A histidine, set among helical lysine and arginine side chains, marks one side of this site on the DUF4258 domain-containing protein from Campylobacterota. Strands and loops make up the rest, and the binder was a nanobody. Everything said here about binding, structures and outcomes alike, was predicted by computer rather than measured.

Target sequence: MKISRHGSKRIKERVGLPKRAHLRHIQSVLKLGNKVTETTKDGFKMIHNGFLYIFANLENNEPILVTTYEEPNKNYIKLANFKN

Starting nanobody: QVQLQESGGGLVQAGGSLRLSCAASGTGSGDPLKGWYRQAPGKEREFVATIFEGGDTYYADSVKGRFTISRDNAKNTVYLQMNSLKPEDTAVYYCAVLRFGYNIKRYWGQGTQVTVSS

Backbone model:
């Protein structure tokens, strides 16, 4: 499991965790969080403690954290509906 | 719908270079994750490189140091500079974009053939 530099930046900015805690935190999200979409070969979304986490599968079905958002029920609508 | 068009493929001798381009049109120019995949005959499609909205890049181990992904946001185009090419790099190369709709889904271009002769 990997964390992108962008994903790590978003964890620091939005979740408020220091970089040294990011890997353990994301491992906890994968173990204890709730999937909010169907898992596809391309990726999945998880909610844990009020945050939405976007995972992509890049190679060998190994997930990489792409980004995170606050307010789980609005985040995928925000991605689909908000202005550019 | 986003449409992806690859170009720049061809036949090249080992040790040579090629630059692939992928022009995106339609909706999705601001999508955060664009990348390149490849598929050799009889093999599964494999990850090559990706570039995030913030500019950070990730590469498969087999291409690190030889390939460089980049983008031009004004042209809505991603590039793959391939140097020190090997016969093992022979494949159809696909541009892809990851969309964060209701489900996570990757969209693909039609592919461009790269053939590296020894």
């Amino acid at each position: 499991m990997k964390i992108s530099r962008h994903g790590s930046k978003r964890i620091k900015e939005r979740v408020g965790l220091p970089k040294r805690a990011h890997l353990r935190h994301i491992q906890s999200v994968l173990k204890l969080g709730n999937k909010v979409t169907e898992t596809t070969k391309d990726g999945f979304k998880m909610i844990h403690n009020g945050f939405l986490y976007i995972f992509a599968n890049l190679e060998n079905n190994e997930p990489i954290l792409v980004t995170t958002y606050e307010e789980p029920n609005k985040n995928y609508i925000k991605l689909a509906n908000f202005k550019n | 719908q986003v449409q992806l068009q690859e170009s720049g493929g061809g036949l090249v001798q080992a040790g040579g270079s090629l630059r692939l381009s992928c022009a995106a049109s339609g909706t999705g120019s601001g999508d955060p994750l664009k990348g390149w995949y490849r598929q050799a005959p009889g093999k599964e499609r494999e990850f090559v490189a990706t570039i995030f909205e913030g500019g950070d890049t990730y590469y498969a181990d087999s291409v690190k140091g030889r390939f460089t992904i980049s983008r031009d946001n004004a042209k809505n185009t991603v590039y793959l500079q391939m140097n020190s090419l090997k016969p093992e790099d022979t494949a159809v190369y696909y541009c892809a974009v990851l969309r964060f709709g209701y489900n996570i889904k990757r969209y693909w271009g039609q592919g461009t053939q790269v053939t590296v002769s020894s």

Numbering runs sequentially along each chain, not by an antibody scheme. In the starting model, the nanobody's framework F47 rested on target L58 and E59, while CDR2 lay against target S4 to H6, I64 and V66. CDR3 followed the target from T40 to K45, and its R106 formed a salt bridge with target D42.

The first design combined F100L and Y102G in CDR3 and outperformed the start in silico, becoming the parent. F100 had touched target I54, V66 and L79; the leucine kept only I54 of these but gained a backbone hydrogen bond to target K45. Y102 had merely grazed the surface, whereas the glycine also bonded to K45 through its backbone, and binder G101 gave up its own bond there. Shedding aromatic bulk may have let the loop settle along the strand, though neither substitution can be credited alone.

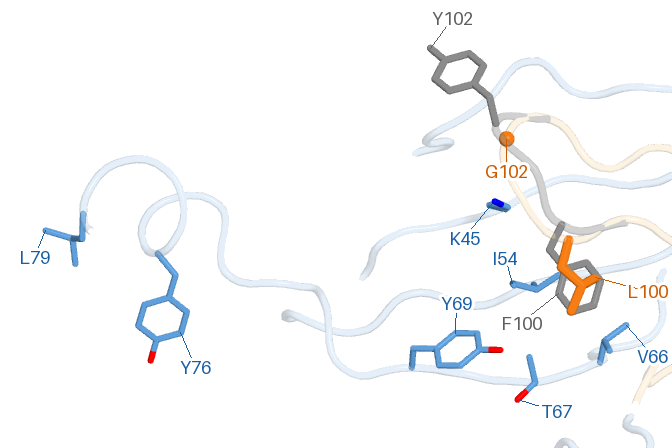
F100L and Y102G near target K45, I54, V66 and L79, with old side chains in gray, new ones in orange and target residues in blue. In every panel, a dashed line is a polar contact in that particular model; the description keeps to bonds found in a majority of the models.

Y58K, in CDR2, outperformed the parent in silico and was kept. The tyrosine had leaned on target L58 and I64, while the lysine lay against target E59 and formed a salt bridge with it. Elsewhere, binder E53 gained a salt bridge to target R10. Charge pairing at this loop was apparently worth more than the ring's nonpolar contacts.

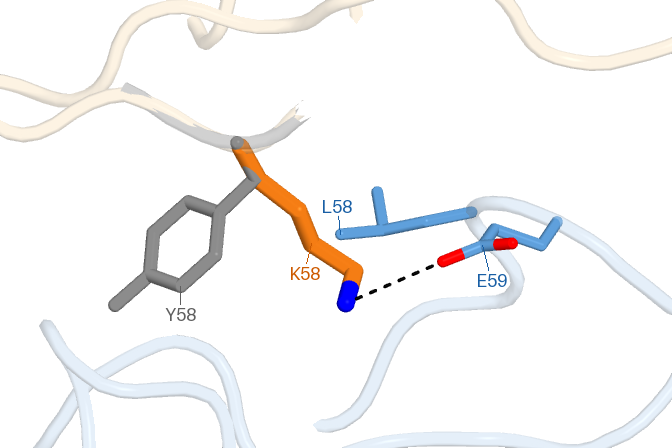
Y58K beside target L58 and E59, with the old binder laid onto the new pose.

With F52V, also in CDR2, the design underperformed in silico and was dropped. The phenylalanine had spanned target S4, H6, L58 and V66, but valine reached only H6. A short, branched side chain probably could not cover this patch, and new contacts from binder E53 to target T67 and Y69 did not compensate.

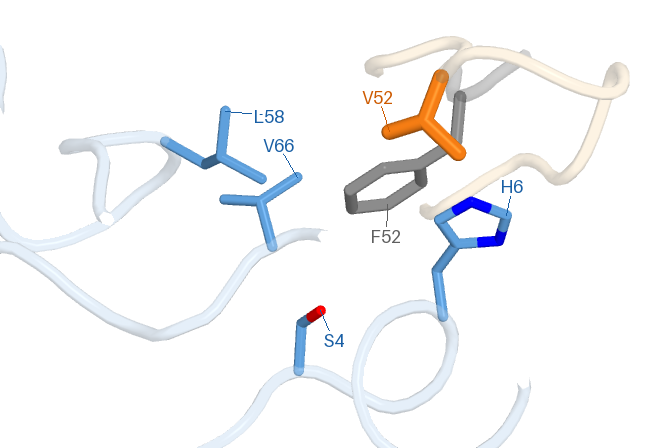
F52V with target S4, H6, L58 and V66.

Pairing D56E in CDR2 with N103P in CDR3 gave a design that underperformed in silico, so the parent stood. Binder D56 had hydrogen-bonded to target H6 and paired with K9; the longer glutamate turned to target R5 and the nearby backbone. Proline, lacking the asparagine's amide, lost the hydrogen bond to the backbone of target E38. The salt bridge from binder K58 to target E59 also disappeared. Either substitution could have been responsible.

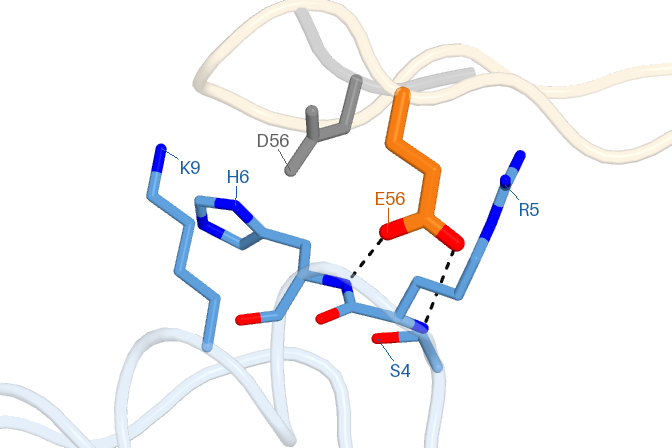
D56E with target S4, R5, H6 and K9.

The CDR3 substitution I104V outperformed the parent in silico and was carried forward. Valine did just what isoleucine had done, bonding through its backbone to target T40 and lying along D42, G43, F44 and K45. The extra carbon was evidently dispensable, but with only scattered changes elsewhere, the contacts do not explain the gain.

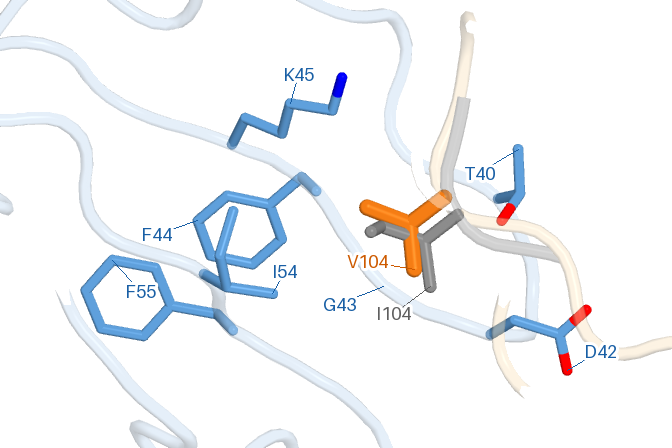
I104V with target T40, D42, G43, F44 and K45.

F52L underperformed by a wide margin in silico and was discarded. Where the ring had rested on target S4, H6 and V66, leucine only brushed S4 and L58. Binder E53 and D56 lost their salt bridges to target R10 and K9, and binder K58 came close to the like charge of target K2. Taken with the valine result, this suggested that the position needed a broad aromatic face as well as hydrophobicity.

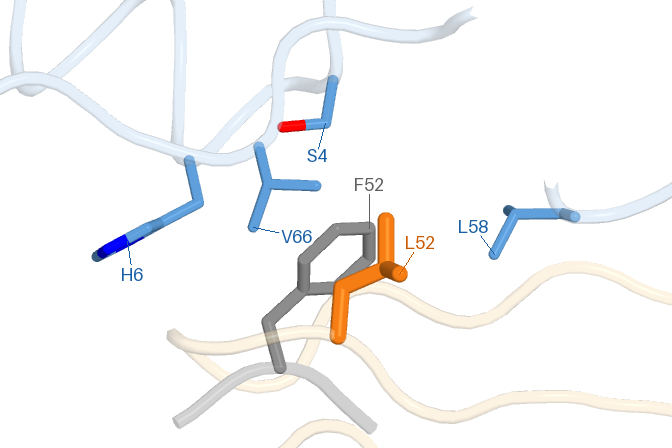
F52L with target S4, H6, L58 and V66.

Next came L98I in CDR3, which outperformed the parent in silico and replaced it. Neither isomer made more than glancing contact, leucine with target D42 and A56, isoleucine with A56 alone. The gains lay elsewhere: binder P32 met target I54 as binder L100 left it, and binder E53 added a backbone hydrogen bond to target H6 and a salt bridge to R14. Branching closer to the backbone may have acted indirectly, by adjusting how the loops sat.

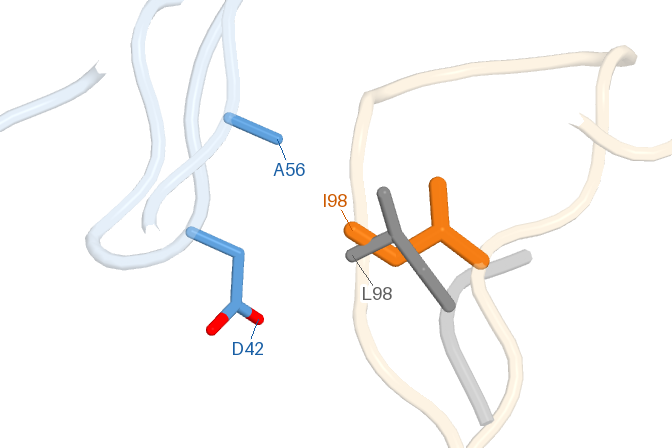
L98I near target D42 and A56.

In CDR1, P32I underperformed in silico and was not retained. Isoleucine touched target I54 as proline had, but binder G30 lost its backbone hydrogen bond to target Y69, and binder E53 lost its recently acquired bonds to target H6 and R14. Proline's contribution was plausibly its restraint on the backbone, which another nonpolar residue would not reproduce.

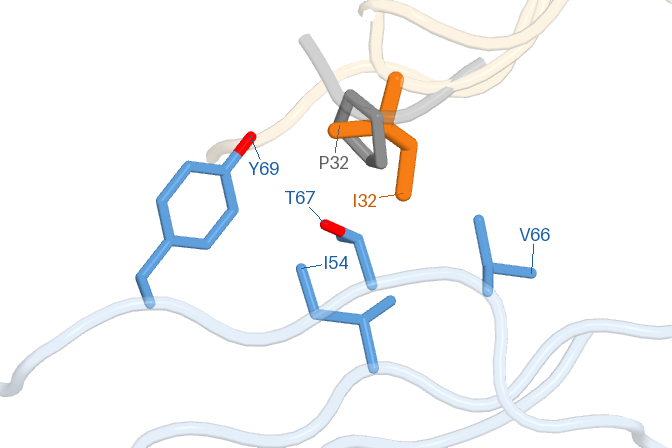
P32I with target I54, V66, T67 and Y69.

A design carrying both P32E and the CDR3 substitution R99F heavily underperformed in silico, leaving the parent in place. Glutamate gave up the contact with target I54 and found no stable partner, while position 99 had no lasting target contact before or after. Binder G30 let go of target Y69, and binder L33 and T50 came off target L58. A charge would suit the nonpolar I54 poorly, although an indirect effect of R99F cannot be excluded.

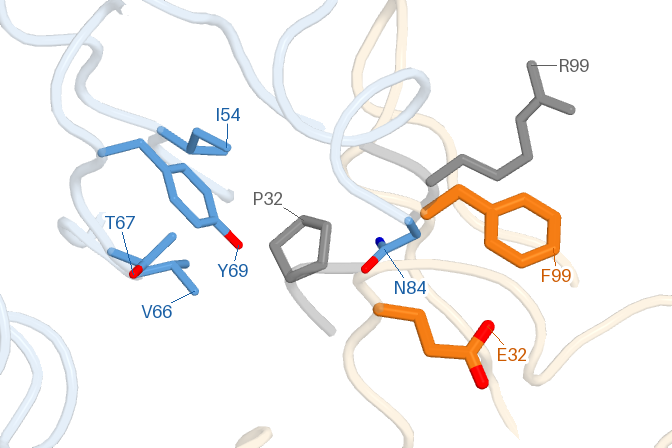
P32E and R99F with target I54, V66, T67, Y69 and N84.

G28Q in CDR1 and L100S in CDR3, made together, underperformed greatly in silico, and neither was kept. Position 28 made no persistent contact in either form. Serine preserved the backbone hydrogen bond to target K45 but touched I54 instead of Y69, and binder E53 lost interactions with target H6, R14 and Y69. A small polar residue may have been a poor replacement for leucine against the tyrosine ring, but losing a flexible glycine could also have mattered.

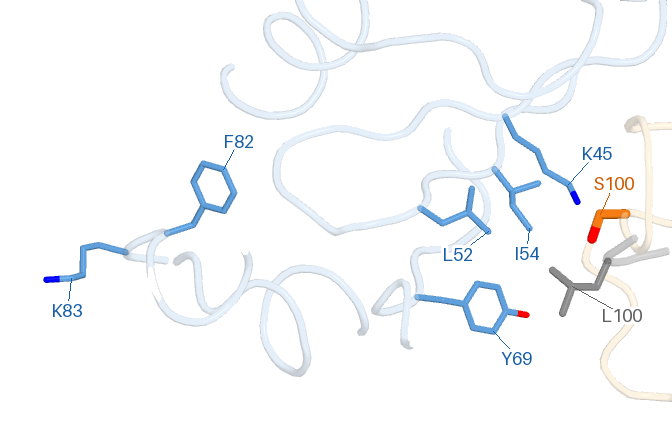
L100S with target K45, L52, I54 and Y69.

Shortening a CDR1 side chain with L33V produced a design that strongly underperformed in silico and was set aside. Leucine had bridged target L58 and V66, and valine scarcely reached either. Binder F47 also lost target L58, and binder G30 and P32 lost Y69 and I54. The leucine's length seemed necessary to seat CDR1 on this hydrophobic patch.

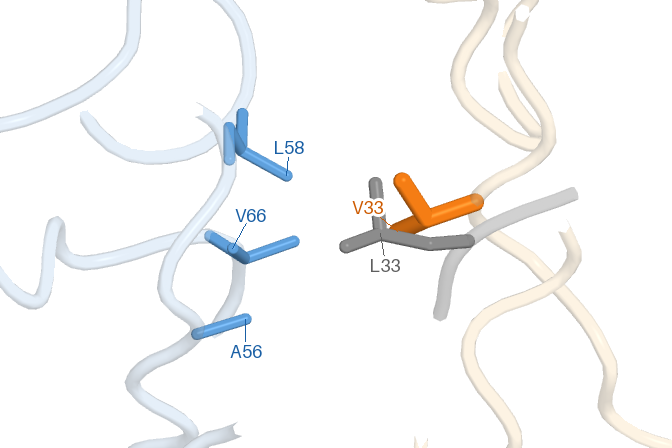
L33V with target A56, L58 and V66.

The charge reversal R106E, in CDR3, underperformed severely in silico and was rejected. Arginine had held target D42 through a salt bridge and a backbone hydrogen bond, and had also bonded to the backbone of target N57. The variant could not be placed reliably on the target, so its contacts are unknown. Repulsion between the new carboxylate and D42 is a reasonable guess at the cause.

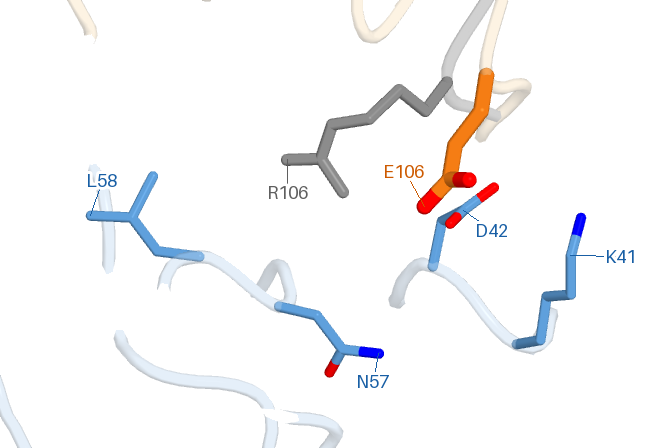
R106E laid onto the earlier design's pose, near target K41, D42, N57 and L58.

L100P markedly underperformed the parent in silico, so leucine stayed. The backbone hydrogen bond to target K45 survived, but the contact with target Y69 did not, and binder G30 and P32 lost their holds on Y69 and I54. As in the serine design, keeping the backbone bond was not enough, which pointed to a role for the leucine side chain. Proline may also have distorted the loop.

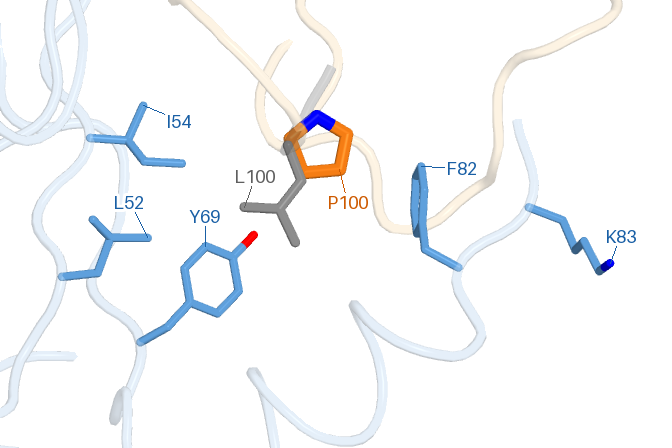
P100 replacing L100, with target L52, I54, Y69, F82 and K83.

When G26R in CDR1 was combined with N103F in CDR3, the design underperformed by a long way in silico and went no further. Neither residue at position 26 engaged the target steadily. N103 had rested against target T40, whereas the phenylalanine lay on E38, and the whole nanobody shifted, costing CDR1 contacts with target Y69, I54 and L58. The ring may have been too bulky for this loop, but its effect cannot be separated from that of G26R.

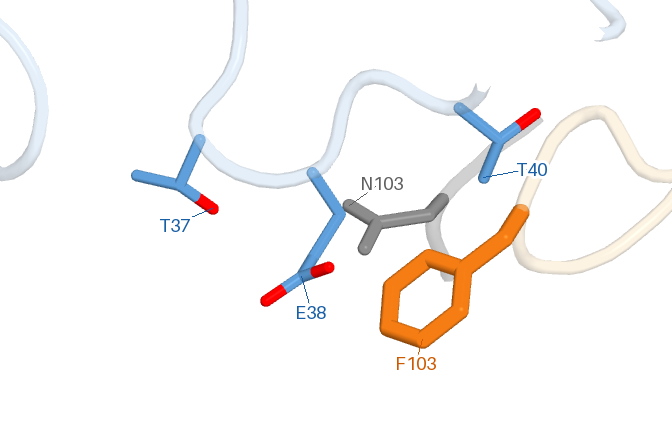
N103F with target T37, E38 and T40.

E53L, in CDR2, underperformed sharply in silico and was dropped. The glutamate had formed salt bridges with target R10 and R14, hydrogen-bonded to H6 and T67, and lain against Y69. Leucine offered only packing, against target H6, V66, T67 and N84, and the pose moved. This basic corner appeared to call for a carboxylate, whose charge and hydrogen bonding a hydrocarbon of similar size cannot supply.

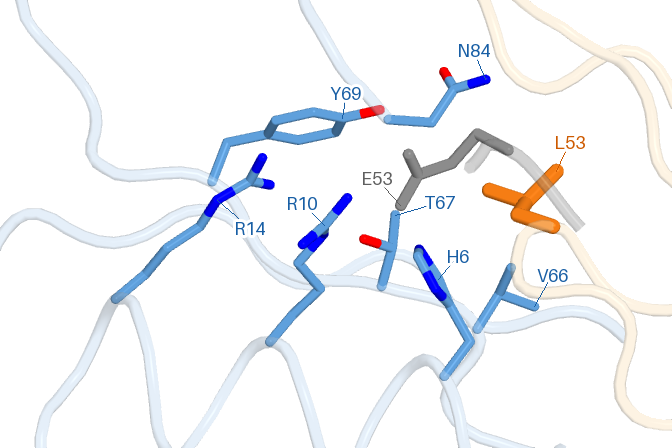
E53L with target H6, R10, R14, V66, T67, Y69 and N84.

The D56N design substantially underperformed in silico, and the parent was retained. Asparagine has nearly the shape of aspartate and still touched target H6, but it lost the hydrogen bond to that histidine and the salt bridge to target K9. CDR1 contacts with target Y69, I54 and L58 went too. With size almost unchanged, the missing negative charge was the likeliest cause.

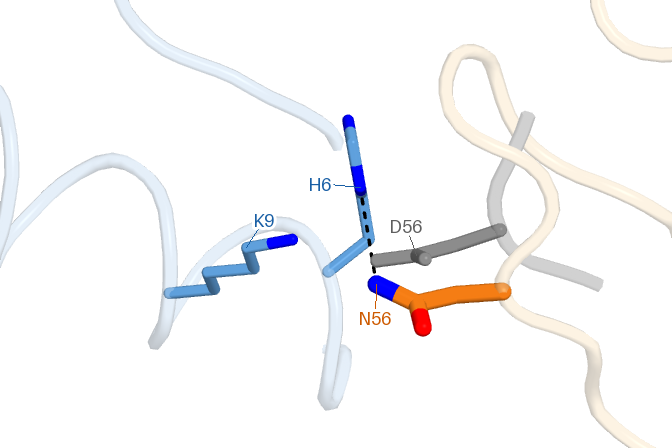
D56N with target H6 and K9.

The best design overall was therefore the one produced by L98I, which also carried Y58K, F100L, Y102G and I104V. It far outperformed the starting nanobody in silico, and its interface was predicted with confidence.

Final sequence: QVQLQESGGGLVQAGGSLRLSCAASGTGSGDPLKGWYRQAPGKEREFVATIFEGGDTKYADSVKGRFTISRDNAKNTVYLQMNSLKPEDTAVYYCAVIRLGGNVKRYWGQGTQVTVSS

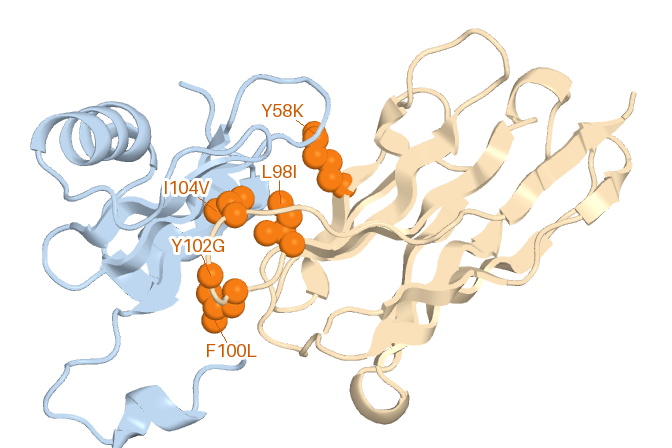
The whole final complex, with the target in pale blue, the binder in pale orange and side chains that differ from the start as orange spheres.

For this target, the predictions favored matched charges around a hydrophobic center. Binder E53 answered target R10 and R14, and binder D56 answered K9, with both acids bonding to target H6. The target's acidic loop residues were best met by bases, binder K58 at E59 and R106 at D42. Between these charged regions, the models favored an aromatic ring at binder position 52 over target S4, H6 and V66, a leucine at 33 spanning target L58 and V66, and a proline at 32 against target I54.

In CDR3, the preferred arrangement combined backbone hydrogen bonds to target T40 and K45 with modest side chains: I98, L100, G102, N103 and V104. The predictions argued against neutralizing the CDR2 acids, reversing the charge at 106, shrinking binder F52 or L33, replacing P32, or putting proline at 100. Many of the designs that underperformed also lost the bond from binder G30 to target Y69, even when the substitution lay in another loop, so the modelled seating of CDR1 is worth checking after any change.